The target was a MerR family transcriptional regulator from Burkholderiales, possibly a single domain of it.

Target sequence: MRIGELARRTGVSERMLRYYENEGLLNPRRTDSGYREYGSDEVDAAQRIRTLSAAGLKISSIRLLLPCVLGEKPVFHPCVEARALLRGEVEKLDVRLRELSETREVVARLLNAVDTNETLAL

Starting minibinder sequence: GKLTEAERRKAQGKFSFNHWKAAKRQFRQFLKENPNATKAEIHALAEKFFAEFRKEWKAKFEQ

In silico complex, binder last:
Amino acid sequence: MRIGELARRTGVSERMLRYYENEGLLNPRRTDSGYREYGSDEVDAAQRIRTLSAAGLKISSIRLLLPCVLGEKPVFHPCVEARALLRGEVEKLDVRLRELSETREVVARLLNAVDTNETLAL
Amino acid sequence: GKLTEAERRKAQGKFSFNHWKAAKRQFRQFLKENPNATKAEIHALAEKFFAEFRKEWKAKFEQ
């Protein structure tokens, strides 16, 4: 199939599909005329990449996790080797959550000072 | 002299895609031939494929 039909089938824009191809995550064959032809594996890959990307995973992580998404539907099969990768991603998220929580606390203290008409040392 | 960062990322993506494609084919065939496979057996097969992927990945891209 051509890229336009791939986009319609997967709900992924043509721009994003070209991006995935440039990152090696789609590998269409070339026809004798040099035109790209996308197969069922590219449909399947694009759908899995969309699912992982919607969960907030970066392309660098998706490259490493794609081999763990086997079967006819995108079911994650846990692998011991993926554990360290996923633990690292959780730890990065925990740092960001802590930083956001600290920011929220400052704003909450400022709000309370306004509500009580008091000065506040920051 | 070596691969650019863009070429390296593309090579990494192709490696992941090709390994996944091959593993998916073998996984599908296993399930067809073993309709009574237990959940533990299915997970062990998936773990084997990913361990092979990570071993080759480290050799090619992390050294």

All structures and outcomes described here were predicted by a model, and none was confirmed by experiment.

## Variant 1

The binder substitutions Arg9Tyr/Lys10Leu/Ala23Pro/Phe49Tyr were predicted to weaken binding greatly relative to the starting sequence, the initial working design. Arg9 had formed a salt bridge with target Glu23, and Lys10 had rested against target Asn22 and Glu23. The variant could not be placed reliably. Losing the charge pair or distorting helix 1 with proline may have been responsible.

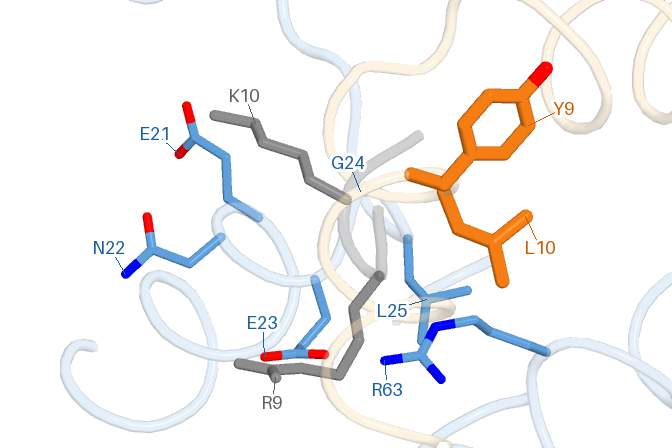
Lys10Leu and Arg9Tyr overlaid on the working design's pose, with old side chains gray, new ones orange, and target residues, including Asn22, Glu23 and Arg63, blue. Dashes in these pictures mark polar contacts in a single prediction; some don't hold up in repeat predictions, and the text doesn't count them.

## Variant 2

Lys14Asn/Phe17Val was less likely to bind, by the model. Lys14 had shared a backbone hydrogen bond with target Gly24, while Phe17 lay against target Leu25, Asn27, Asp41 and Ala45. No dependable pose emerged, but valine was probably too short to replace the ring, and both new residues favor helices less.

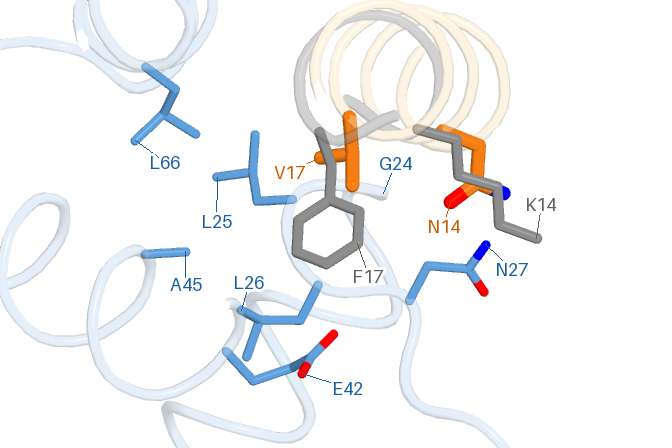
Phe17Val and Lys14Asn near target Gly24, Leu25, Asn27 and Ala45.

## Variant 3

His19Glu/Trp20Ile was expected to hurt binding severely. His19 had only grazed target Pro67, whereas Trp20 had covered target Asp41, Asp44, Ala45, Arg48, Leu66 and Pro67. The new arrangement was uncertain, although branched isoleucine would plausibly fill this site less well than a flat ring.

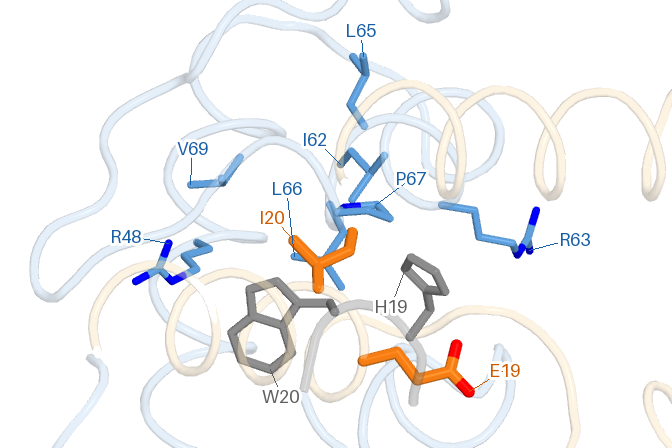
Trp20Ile and His19Glu overlaid on the earlier pose, near target Arg48, Leu66, Pro67 and Val69.

## Variant 4

With Phe17His/Phe27Tyr/Phe49Tyr/Phe53Met, the design was predicted to bind more weakly. Besides Phe17, this replaced rings lying against target Leu70 and His77 (Phe27) and target Leu64 and Pro67 (Phe53). Added polarity may have disturbed hydrophobic packing, but the pose was unresolved and no single substitution could be blamed.

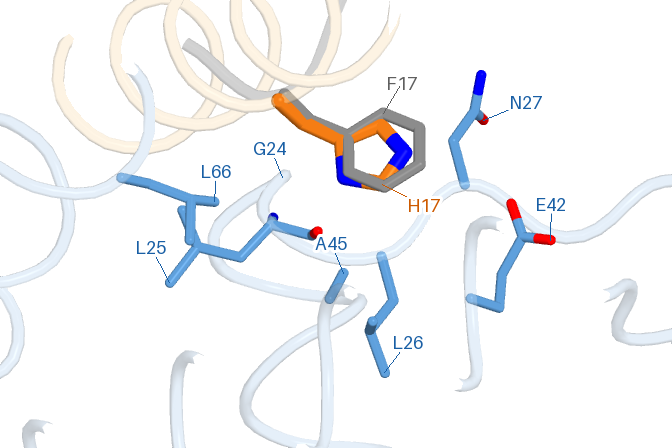
Phe17His beside target Leu25, Asn27 and Ala45.

## Variant 5

Trp20Phe/Ala51Lys was predicted to bind far more tightly and became the working design. Phe20 gave up tryptophan's hydrogen bond to the backbone of target Val69 and packed against that residue instead, while staying on target Asp44, Ala45, Leu66 and Pro67. Binder Phe17 gained contact with target Leu26, and binder Phe27 with target Val69, although binder Lys21 lost its salt bridge to target Asp41.

Lys51 made no persistent contact. The smaller ring may have let helix 1 settle closer, but neither substitution was tested alone.

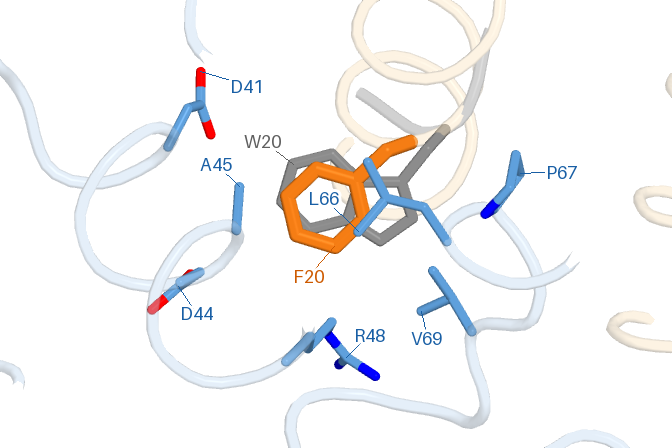
Trp20Phe among target Asp44, Ala45, Leu66, Pro67 and Val69.

## Variant 6

By the model, Phe27Leu/Phe53Trp was much less likely to bind than the new working design. Phe27 had lain along target Val69, Leu70 and Gly71, and Phe53 against target Leu64 and Pro67. Without a reliable pose, crowding by tryptophan and a poor fit of leucine both remained possible explanations.

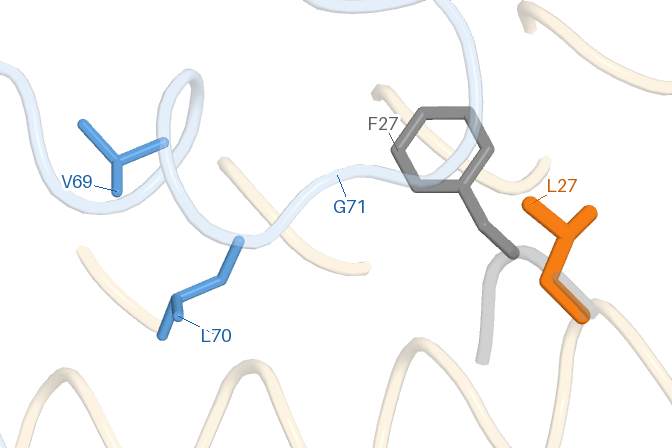
Phe27Leu beside target Val69, Leu70 and Gly71.

## Variant 7

Gly13Leu/His43Tyr was expected to hurt greatly. Gly13 had sat just within reach of target Glu23, Gly24, Leu25 and Arg63, and His43 had touched target Leu70. The model found no convincing placement, perhaps because there was no room for leucine where glycine had been.

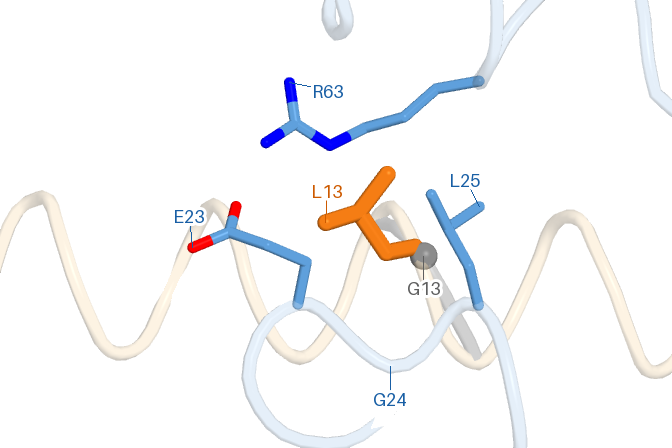
Gly13Leu overlaid on the earlier pose, facing target Glu23, Gly24, Leu25 and Arg63.

## Variant 8

For Arg9Asp/Ala46Asn, the prediction was weaker binding. Arg9 had paired with target Glu23 while lying near the like charge of target Arg63, and Asp9 reversed those relationships. Asn46 replaced alanine's packing against target His77 with a hydrogen bond to its backbone and touched target Leu70. Binder Phe27 and His43 lost contact with target Val69 and Leu70, respectively, which may have outweighed the gains.

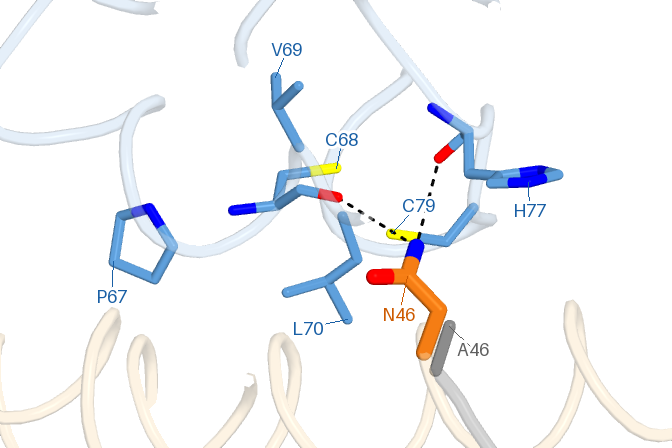
Ala46Asn near target Leu70 and His77.

## Variant 9

Lys14Tyr/Phe17Met made binding less likely in the model. Tyr14 kept the backbone hydrogen bond with target Gly24 and reached target Asn27. Met17 retained much of phenylalanine's packing but lost target Leu26 and Asn27, suggesting that a flexible chain covered this patch less well. A new salt bridge from binder Lys21 to target Glu42 apparently did not compensate.

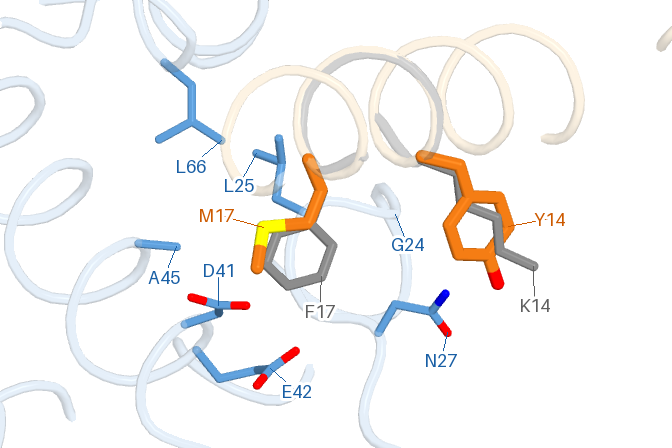
Phe17Met and Lys14Tyr near target Gly24, Leu25, Asn27 and Glu42.

## Variant 10

Lys10Tyr/Lys21Arg/Glu47Pro/Phe50Leu was predicted to bind far more weakly. The lysines had touched target Asn22, Glu23 and Asp41, and Phe50 had covered target Leu64, Pro67 and Cys68. The new contacts could not be established, but proline could have disrupted helix 2 just as leucine reduced its packing surface.

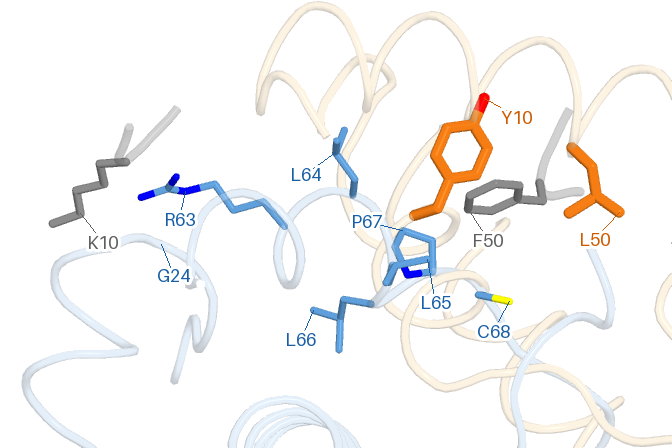
Lys10Tyr and Phe50Leu overlaid on the earlier pose, with target Gly24, Leu64, Pro67 and Cys68.

## Variant 11

Arg9Leu/Lys24Gln was expected to hurt binding badly. Leu9 stayed against target Arg63 but could not pair with target Glu23. Gln24 exchanged lysine's salt bridges to target Asp41 and Asp44 for contact with target Leu70 and a hydrogen bond to the target's Gly71 backbone. Binder Phe20 and Phe27 also left target Val69. The positive charges probably helped hold helix 1 against the acidic surface.

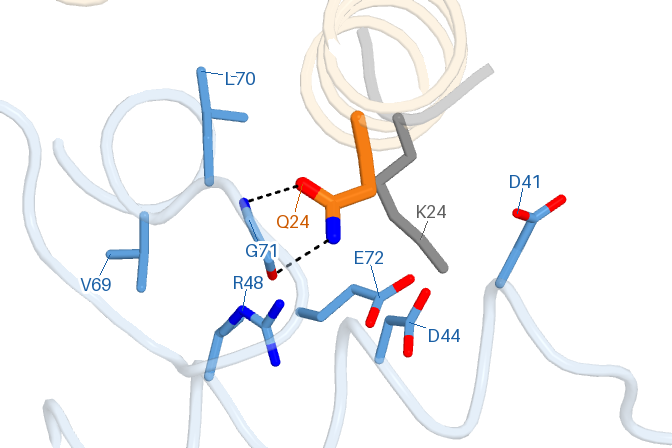
Lys24Gln with target Asp41, Asp44, Leu70 and Gly71.

## Variant 12

The model rated Lys10Glu/Phe17Val far less likely to bind and gave it no trustworthy pose. Valine again removed the ring lying against target Leu25 and Ala45, while glutamate may have been repelled by target Glu23, which Lys10 had touched.

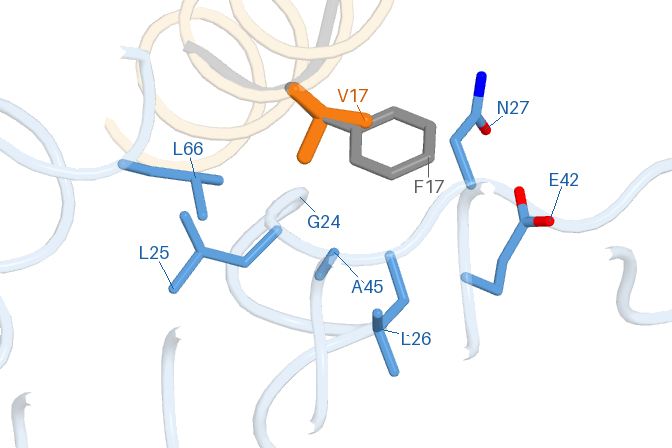
Phe17Val overlaid on the earlier pose, near target Leu25, Leu26 and Ala45.

## Variant 13

Ala23Asn/Phe27Ile/Glu47Asp/Phe50Tyr was expected to help and was carried forward as the working design. Ala23 and Glu47 had scarcely reached the target, whereas Asn23 hydrogen-bonded to the backbone of target Pro67, and Asp47 to target His77. Tyr50 kept phenylalanine's contacts, extended to target Cys79 and Glu81, and hydrogen-bonded to the backbone of target Leu64. Ile27 preserved the packing along target Val69 to Gly71.

The gain plausibly came from adding hydrogen bonds while keeping hydrophobic contact, though each substitution's share was unknown.

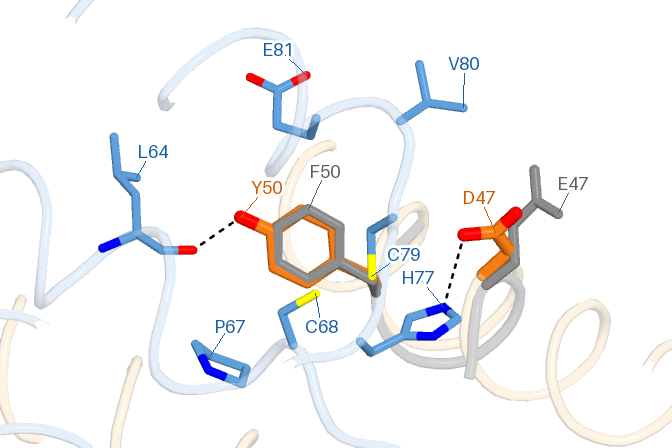
Phe50Tyr and Glu47Asp near target Leu64, Pro67, His77 and Glu81.

## Variant 14

Against this working design, Arg28Ile/Asp47Glu was predicted to bind much more weakly. Arg28 had formed a salt bridge with target Glu72, which isoleucine cannot make, and the longer glutamate may have missed Asp47's hydrogen bond to target His77. The pose was too uncertain to check this.

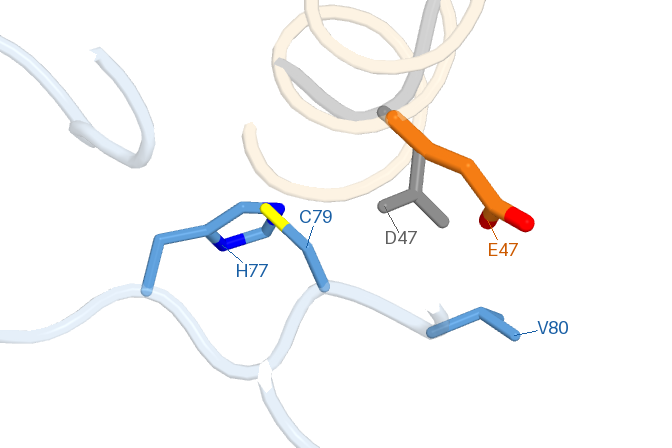
Asp47Glu overlaid on the earlier pose, beside target His77, Cys79 and Val80.

## Variant 15

Gly13Asp/Ser16Asn left the design far less likely to bind, according to the model. Ser16 had hydrogen-bonded to the backbone of target Arg63. No clear pose resulted. Both larger side chains may have crowded the interface, and Asp13 would have brought negative charge near target Glu23.

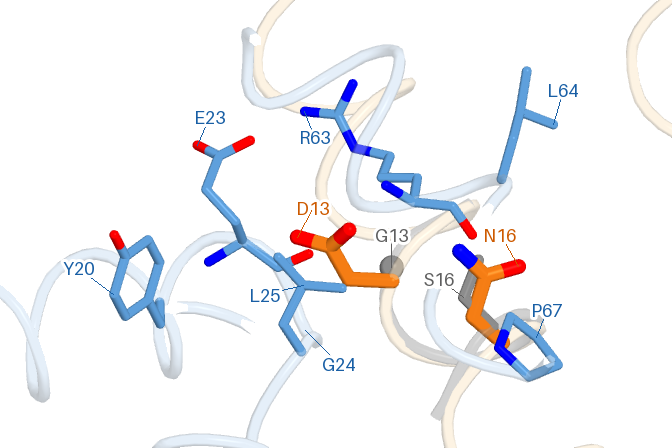
Ser16Asn and Gly13Asp overlaid on the earlier pose, near target Glu23, Gly24 and Arg63.

## Variant 16

Arg28Lys/Lys39Glu gave tighter predicted binding and was retained. Lys28 kept arginine's packing and salt bridge with target Glu72, and binder position 39 made no lasting contact before or after. Binder His43 gained a backbone hydrogen bond to target His77, but otherwise the contacts did little to explain the improvement.

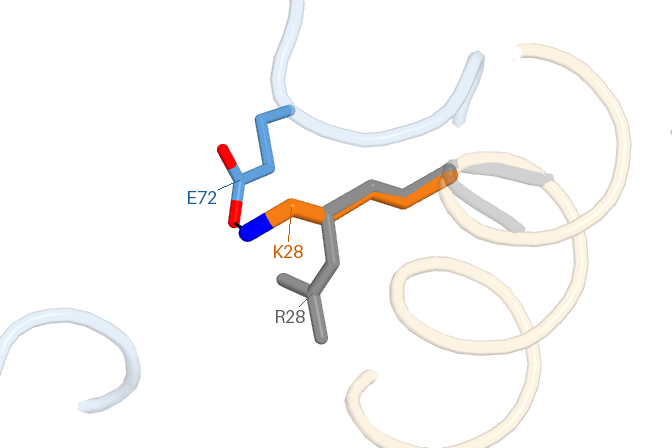
Arg28Lys beside target Glu72.

## The resulting design

Variant 16 was the best overall, with a confidently modelled interface and far tighter predicted binding than the starting design. It carried Trp20Phe/Ala23Asn/Phe27Ile/Arg28Lys/Lys39Glu/Glu47Asp/Phe50Tyr/Ala51Lys.

Final sequence: GKLTEAERRKAQGKFSFNHFKANKRQIKQFLKENPNATEAEIHALADKFYKEFRKEWKAKFEQ

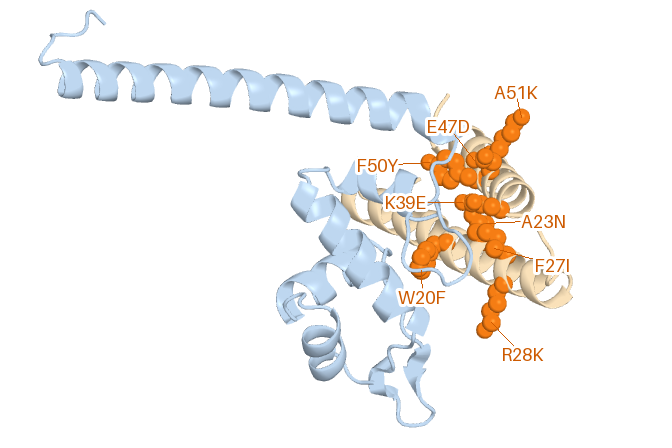
The final complex, with the target pale blue, the binder pale orange and the substituted side chains as orange spheres.

## What the target wants from a binder

Because substitutions always came in groups, preferences at single positions are inferences. On binder helix 1, the predictions favored phenylalanine at 17 and 20, over target Leu25, Ala45 and Leu66, and a hydrophobic residue such as Ile27 along target Val69 to Gly71. Around this core, they favored positive charges at binder positions 9, 24 and 28, facing target Glu23, Asp41 with Asp44, and Glu72, respectively. Small residues suited 13 and 16, and Asn23 supplied a hydrogen bond to the target backbone.

On binder helix 2, the favored design placed the aromatic Tyr50 and Phe53 against target Leu64 and Pro67, with the short, polar Asp47 at target His77. The predictions went against variants that put proline in either helix, enlarged Gly13, removed the rings at 17, 20 or 50, or gave up the positive charges facing the target's acidic residues.